The target is a flagellar protein from Bacillota, or possibly a single domain of one. Its sequence is: MLHQQAQKQQGVKLSAHAQKRLQQRDIVLGEADMAKINKAVQQAADKGAKDSLLLYGDMALIASVKNKTVVTAMDGQSMKDHVFTNIDSAVVIK

The site centres on a target loop running from Thr85 to Asp88 and the strand that follows through Ser89 and Ala90. Nearby, a helix ends in Ala45, Asp46 and Lys47 and gives way to a loop of Gly48, Ala49 and Lys50. Leu53, Leu55 and Met79 offer nonpolar surface, while Lys66 adds a positive charge.

The binder is an antibody Fv, numbered sequentially along each chain, and it starts as: VH: QVQLLESGAELARPGASVKLSCKASGYDFALFSMQWVRQRPGQGLEWIGAILPIVDLIRYSQKFKGKATLTADTSSSTASMQLSSLASEDSAVYYCARILQRSGYWGQGTSVTVSS VL: DIQMTQSPSSLSASLGGKVTITCKANQDISDNLAWYQHKPGKGPRLLIYYASNLKSGISSRFSGSGSGRDYSFSISNLEPEDAATYYCLQTYSFPRTFGGGTKLEIK

A model of the two together, with the target as the first chain:
């Protein structure tokens, strides 16, 4: 019971690639930031999304909803210059 | 409830262009890709492309690059597809759809007929 | 691009029978596969998502199975309303890709 509840509540992970991209931009995500990202991924999951764009201030995150993983990070302006092969939805994080 | 309402049937001559529209309601239009699919008479379904309106992210099937142009107007929740340089093989029923892993909502289809 | 090979292209079966349709992808699509029913004059109708999950409101006579590259779809206790064309759709990546379709006739 408790083990299954803990697994269901396990939060979103940052991939090694996403961590490197954030570090390159001098971005540090604190506990409050990760809580908002977790909520956004859950909202995308509830709507049946597979790969979602998370718009968080001037930052864009690409998340695999099934894997609960942020795959990469970039600034919002460079997002228009990138090809995103699998993104089916977006969530705006306020 | 999600609803997709497509524009009416089109009759066009070879070489012309037509613009098909798809008005969405019941969800936040800008946050989900709108996809376009066609079916030629006697043929299967063909995927044309998709647009994610909030960032104007557009993807095309290679076959339809140069043929189809996708746009979206978030103020009216309307996706559009322009078909250019029409030929007889472009005669088909065209669908807009919001396709996710756990759902698929489709318009009723728009018939395009290209004839002399 | 992912290619979906659907078999058979057409099928004729008797009321109350069972049919099975297959789709094979040219790469692993990790269960990102949907099955659609399409009847003339209507938009396609989602039956099965994520390879095996029955869409809410769809008869349990429809089922899906498979994994990796190989997927199957079955209709049991065939009814006259099952006459339609059926398509698989991979939802793994863009561009999306349909199978060639299976026209089912009920005799």

Every structure and outcome here reflects how a computer model sees the interface, and none comes from an experiment.

At the outset, heavy-chain Leu31 and Ser33 form backbone hydrogen bonds with target Ala90 and Asp88, and heavy-chain Gln101 does the same with target Gly48. Heavy-chain Leu52, Ile54 and Val55 cover target Ser89, Leu55 and Leu53, while the light chain meets target Lys50, Lys66, Thr85 and Asn86. Each step is compared with the current lead, initially this starting design.

The first step is heavy-chain p.Leu57Glu, in CDR-H2, and predicted affinity falls sharply. The leucine only grazes target Phe84, yet with glutamate the model cannot place the antibody reliably. Burying a carboxylate near nonpolar surface is costly, which may be the trouble, though so faint an original contact does not explain the size of the drop.

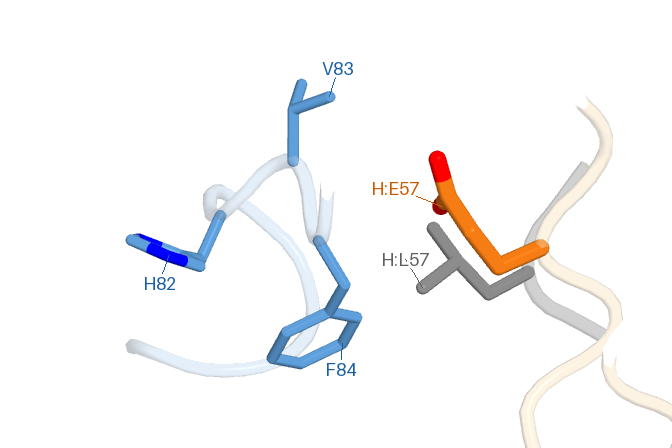
Heavy-chain p.Leu57Glu near target His82, Val83 and Phe84, with the old side chain in gray, the new one in orange and target residues in blue. Dashes in these pictures mark polar contacts in a single prediction; the text goes by what most predictions agree on, which may be fewer bonds.

Next, heavy-chain p.Leu100Glu and p.Arg102Ile are made together in CDR-H3, and predicted affinity stays about level. Leu100 rests against target Asp88, whereas glutamate only brushes it and Lys47. Position 102 shifts from target Gly48 to Lys47. Target Asp88 gains a salt bridge with light-chain Arg96 and a hydrogen bond from heavy-chain Ser33, but heavy-chain Gln101 loses its bond to target Gly48 and its contact with Lys50. Gains and losses may cancel, and neither mutation is kept.

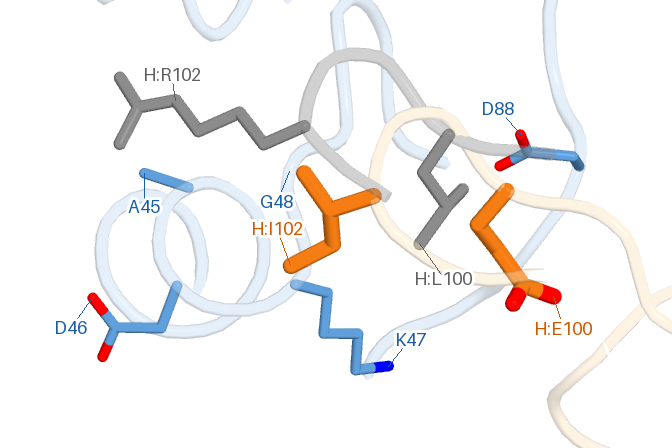
Heavy-chain p.Leu100Glu and p.Arg102Ile beside target Lys47, Gly48 and Asp88.

With heavy-chain p.Arg102Phe alone, the modelled interaction gets stronger. Arginine lies against target Gly48, and phenylalanine covers both Gly48 and Lys47. A flat ring suits the exposed backbone of a glycine and the hydrocarbon stem of a lysine, and removing a positive charge beside Lys47 may also help. This design becomes the current lead.

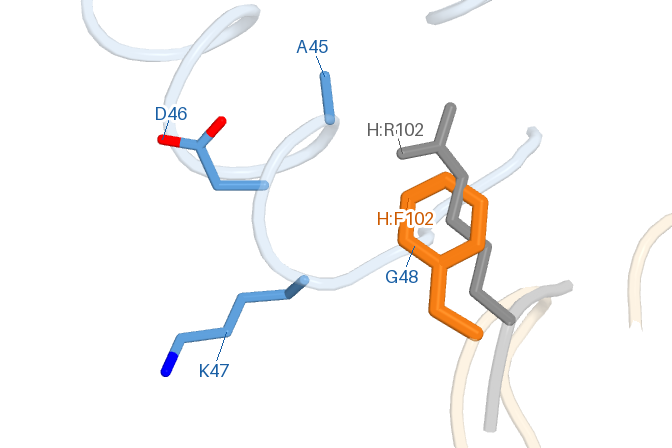
Heavy-chain p.Arg102Phe beside target Asp46, Lys47 and Gly48.

Light-chain p.Phe94Ile, in CDR-L3, makes the antibody less likely to bind, by the model. In the current lead, the phenylalanine spans target Thr85, Asn86 and Asp88. Isoleucine keeps the first two, along with the backbone hydrogen bond to Asn86, but falls short of Asp88. The ring's reach seems to matter, and a new contact between heavy-chain Val55 and target Leu55 does not make up the difference. Phe94 stays.

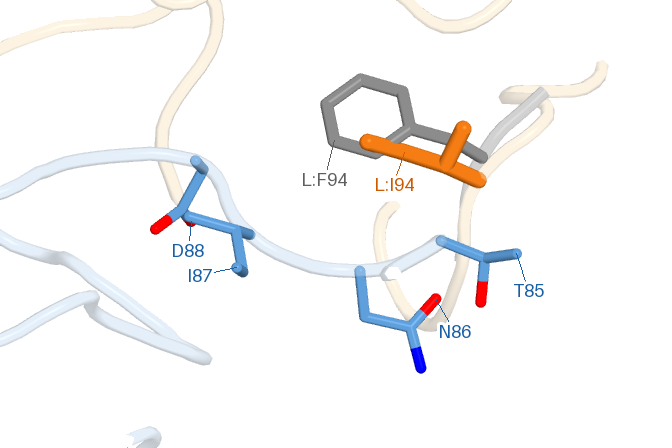
Light-chain p.Phe94Ile along target Thr85, Asn86, Ile87 and Asp88.

The following step, heavy-chain p.Leu100Tyr, leaves the modelled interaction much weaker. Leucine sits against target Asp88, but the tyrosine variant yields no dependable arrangement of the complex. Since the smaller, more flexible glutamate was tolerated in a paired change, crowding by the rigid ring is a plausible cause. Leu100 is retained.

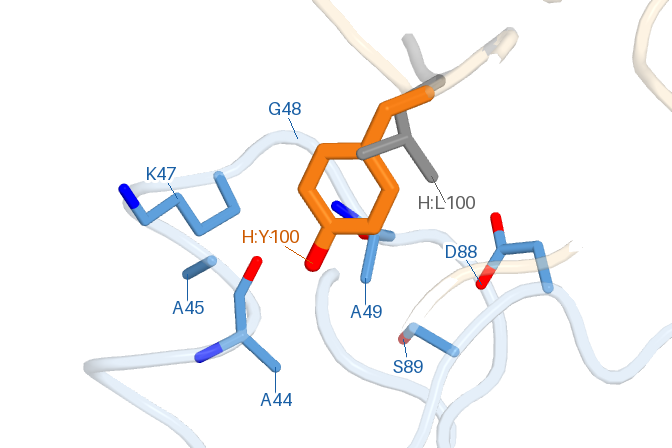
Heavy-chain p.Leu100Tyr, with the variant laid onto the earlier design's pose, near target Lys47, Gly48, Asp88 and Ser89.

Heavy-chain p.Phe32Gly in CDR-H1 then comes with heavy-chain p.Arg59Leu in CDR-H2, and predicted affinity falls steeply. In the current lead, Phe32 touches target Lys47 and Ser89, while Arg59 leans on target Thr85 and hydrogen bonds to the backbone of Thr85 and Ile87. Glycine has no side chain to fill the space, and leucine's cannot donate hydrogen bonds. The model no longer settles on a binding position, so the blame cannot be divided, and both mutations are dropped.

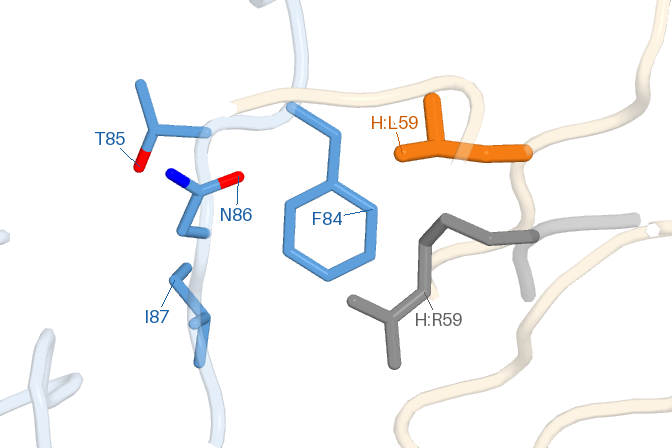
Heavy-chain p.Arg59Leu beside target Thr85, Asn86 and Ile87.

After heavy-chain p.Gln101Asn, in CDR-H3, the modelled interaction gets weaker. Both residues touch target Gly48 and bond to it backbone to backbone, but only glutamine also reaches Lys50. The amide group is the same, so the missing methylene is the likely cause. Gln101 remains.

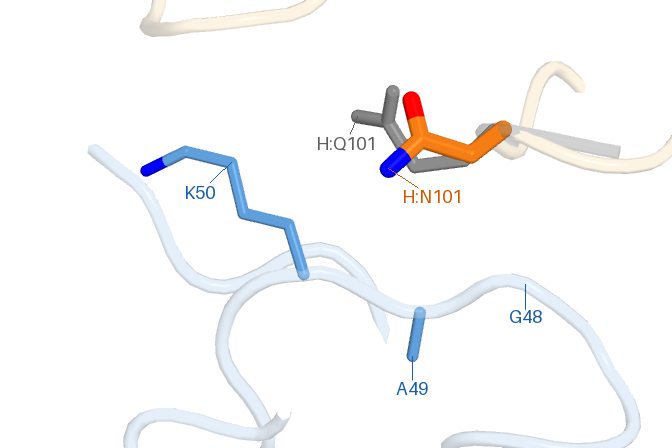
Heavy-chain p.Gln101Asn beside target Gly48, Ala49 and Lys50.

Combining heavy-chain p.Phe32Gly and p.Ser33Asn in CDR-H1 lowers predicted affinity. Glycine gives up the ring's contacts with target Lys47 and Ser89. Asparagine preserves serine's hydrogen bond to the backbone of target Ile87 but loses both the backbone pairing and the packing with Asp88. Heavy-chain Leu52 and Leu100 also come away from target Ser89 and Asp88, suggesting that the centre of the interface loosens. The pair is discarded.

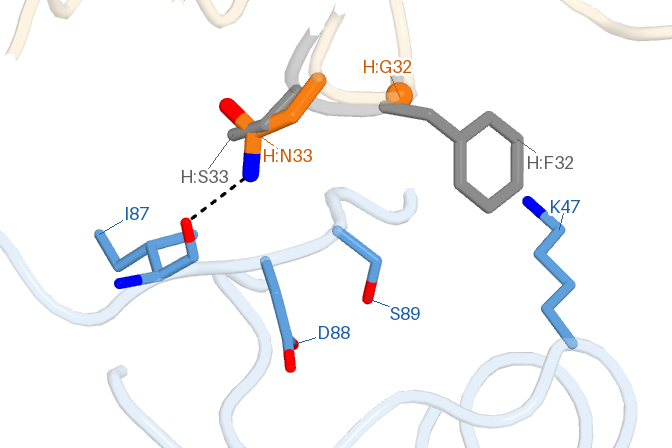
Heavy-chain p.Phe32Gly and p.Ser33Asn near target Lys47, Ile87, Asp88 and Ser89.

Heavy-chain p.Leu57Gln with light-chain p.Tyr92His, in CDR-L3, gives a design that is less likely to bind, by the model. Leu57 touches target Ile87 in the current lead, whereas glutamine moves to Val83. Histidine keeps tyrosine's backbone hydrogen bond to target Lys50. Heavy-chain Arg59 loses its packing with target Thr85 and its bond to Ile87, and light-chain Phe94 leaves target Asp88. The glutamate result makes polarity at position 57 the likelier culprit, but this step does not isolate it. Neither mutation is kept.

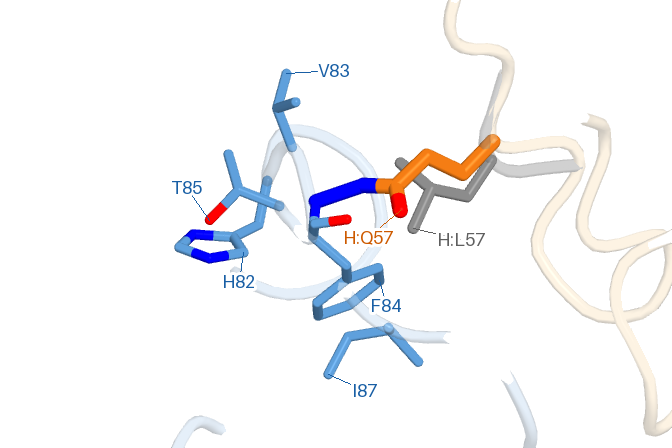
Heavy-chain p.Leu57Gln near target Val83, Phe84 and Ile87.

When heavy-chain p.Ser33Asn is paired with light-chain p.Tyr92Gln, predicted affinity hardly moves, and the current lead stands. Asparagine again holds target Ile87 while releasing Asp88, and glutamine maintains the backbone bond to target Lys50. Heavy-chain Leu52 loses target Ser89, and light-chain Phe94 loses Asp88. That Asn33 is tolerated here points to the missing Phe32 ring as the main cost in its earlier pairing, although the second mutation could mask an effect.

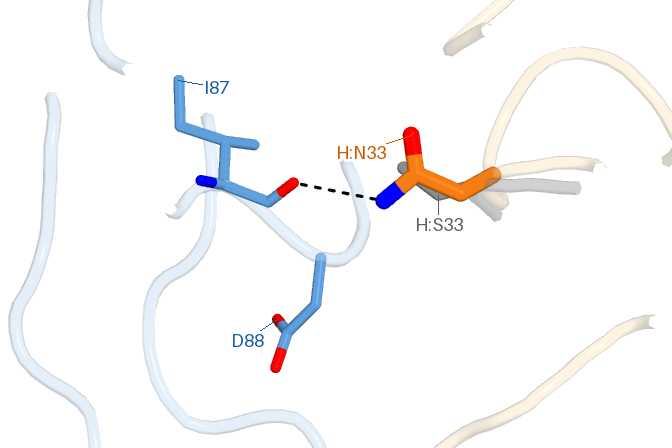
Heavy-chain p.Ser33Asn beside target Ile87 and Asp88.

Heavy-chain p.Leu57Phe leaves the modelled interaction about as strong as before. The ring keeps leucine's contact with target Ile87 and extends to Met79 and Val83. However, heavy-chain Arg59 loses its bond to target Ile87, and light-chain Phe94 slips off target Asp88, perhaps offsetting the gain. Position 57 appears to prefer nonpolar residues without rewarding extra size, and leucine stays.

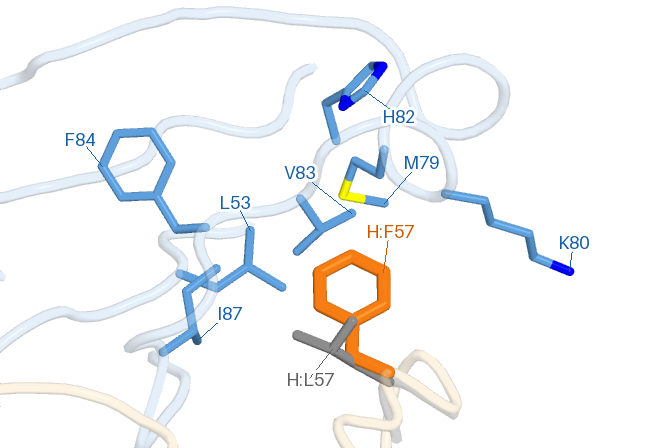
Heavy-chain p.Leu57Phe among target Met79, Val83 and Ile87.

With light-chain p.Tyr92Phe, predicted affinity is essentially unchanged. The backbone hydrogen bond to target Lys50 persists, and the ring now also rests against that lysine. The bond survives every substitution tried here, as one made through the main chain can, and the tyrosine hydroxyl seems dispensable. The mutation is not adopted.

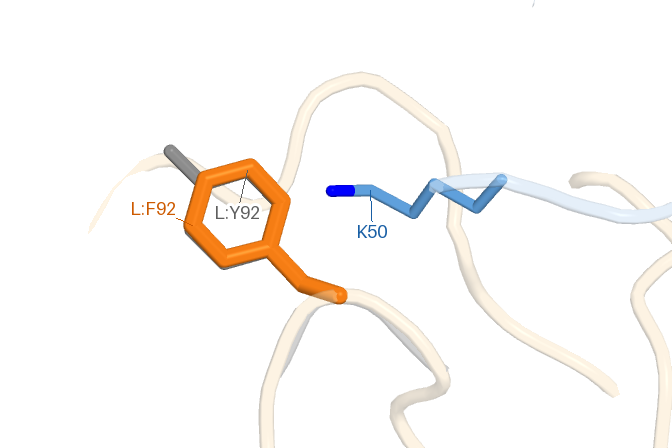
Light-chain p.Tyr92Phe beside target Lys50.

The next step is light-chain p.Ser30Asp, in CDR-L1, and predicted affinity rises. Serine makes no lasting contact with the target, whereas aspartate forms a salt bridge with target Lys66. No other contact changes, so the charge pairing is the likely reason. The current lead now carries light-chain Asp30 as well as heavy-chain Phe102.

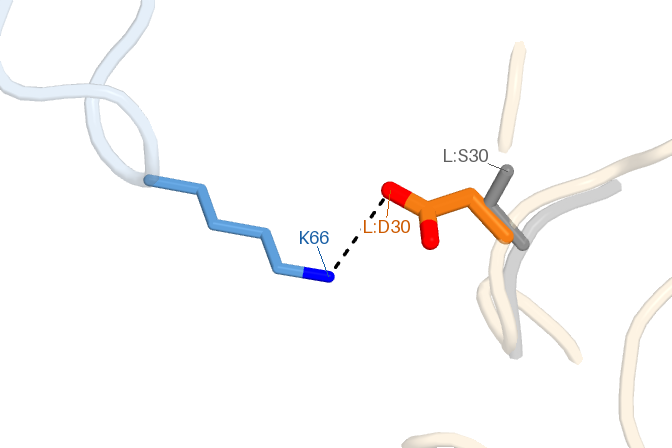
Light-chain p.Ser30Asp beside target Lys66.

Heavy-chain p.Ser103Thr in CDR-H3 and light-chain p.Arg96Tyr in CDR-L3 arrive together, and the modelled interaction gets stronger. Threonine just reaches target Lys47, where serine had no consistent contact, and tyrosine gives up arginine's faint touch on target Asp88. Heavy-chain Leu52 gains target Leu53 and Ala90, while heavy-chain Arg59 loses its hold on target Thr85 and Ile87. The mutated residues' own contacts explain little, so the benefit may come from a small change in how the antibody sits. Neither can be credited alone, and both enter the current lead.

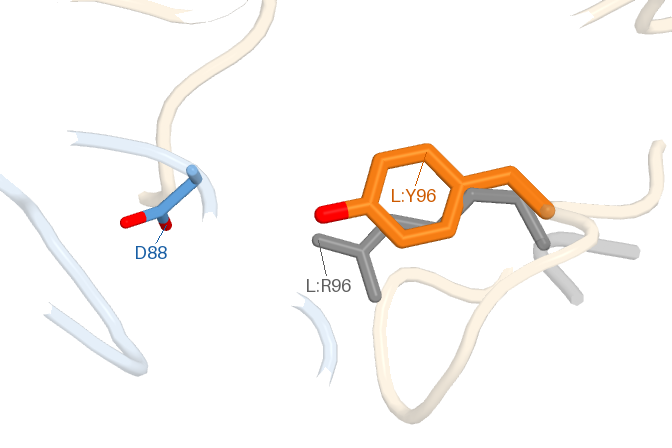
Light-chain p.Arg96Tyr near target Asp88.

Heavy-chain p.Phe102Arg and light-chain p.Asp30Ser restore two starting residues, and the design is far less likely to bind, by the model. Phenylalanine by now covers target Asp46, Lys47 and Gly48. Arginine lies against only Gly48, though it hydrogen bonds to the backbone of Ala45 and Asp46. Serine forfeits the salt bridge to target Lys66, and heavy-chain Gln101 no longer packs against target Gly48. The result agrees with the earlier separate gains from Phe102 and Asp30, and both stay.

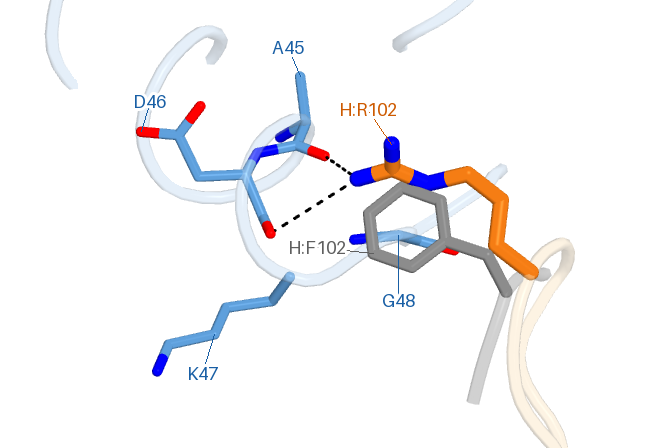
Heavy-chain p.Phe102Arg beside target Ala45, Asp46, Lys47 and Gly48.

With heavy-chain p.Phe102Arg and light-chain p.Thr91Gln, in CDR-L3, predicted affinity drops a long way. Position 91 only skims target Lys50 with either residue. Arginine again trades the ring's broad coverage for hydrogen bonds to the backbone of target Ala45 and Asp46, and heavy-chain Gln101 again loses its packing with target Gly48. Asp30 is present this time, which strengthens the case that losing Phe102 is costly, though Gln91 may contribute. The current lead holds.

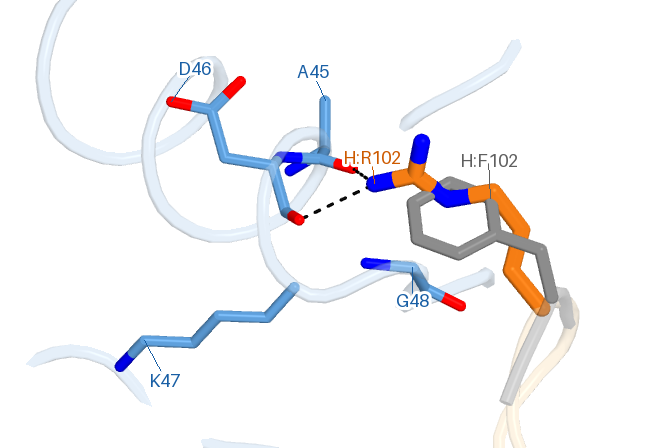
Heavy-chain p.Phe102Arg near target Ala45, Asp46, Lys47 and Gly48.

The best design overall carries heavy-chain p.Arg102Phe and p.Ser103Thr with light-chain p.Ser30Asp and p.Arg96Tyr. Its predicted affinity is far above that of the start, and the model is confident about its interface. Its sequence is: VH: QVQLLESGAELARPGASVKLSCKASGYDFALFSMQWVRQRPGQGLEWIGAILPIVDLIRYSQKFKGKATLTADTSSSTASMQLSSLASEDSAVYYCARILQFTGYWGQGTSVTVSS VL: DIQMTQSPSSLSASLGGKVTITCKANQDIDDNLAWYQHKPGKGPRLLIYYASNLKSGISSRFSGSGSGRDYSFSISNLEPEDAATYYCLQTYSFPYTFGGGTKLEIK

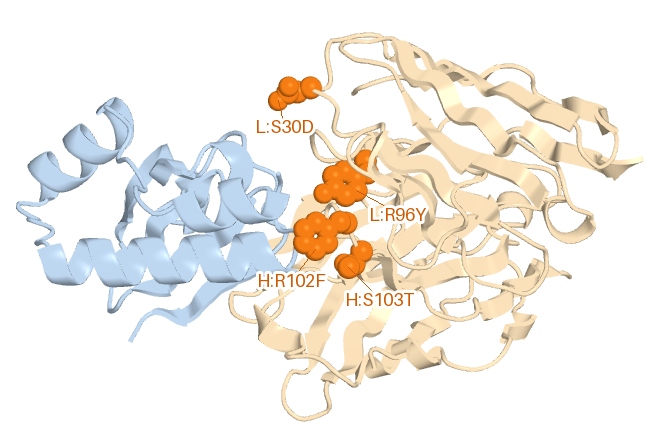
The whole final complex, with the target in pale blue, the binder in pale orange and the side chains that differ from the start as orange spheres.

For this target, the predictions favor a binder that pairs with exposed backbone and surrounds those bonds with well-fitted side chains. Heavy-chain Leu31, Ser33 and Gln101 supply the pairing with target Ala90, Asp88 and Gly48, and light-chain positions 92 and 94 bond to target Lys50 and Asn86. The favored side chains are an aromatic ring at heavy-chain 102 over target Asp46 to Gly48, a glutamine at heavy-chain 101 long enough to reach target Lys50, and an aspartate at light-chain 30 facing target Lys66. Phenylalanine is worth keeping at light-chain 94 and probably at heavy-chain 32, as is a nonpolar residue at heavy-chain 57 beside target Ile87. Heavy-chain Thr103 and light-chain Tyr96 are supported only as a pair, while light-chain 92 appears fairly permissive.

The predictions argue against glutamate, and probably glutamine, at heavy-chain 57, as well as tyrosine at heavy-chain 100 and arginine at heavy-chain 102. They also discourage shortening heavy-chain Gln101 or removing the rings of light-chain Phe94 and, on less direct evidence, heavy-chain Phe32.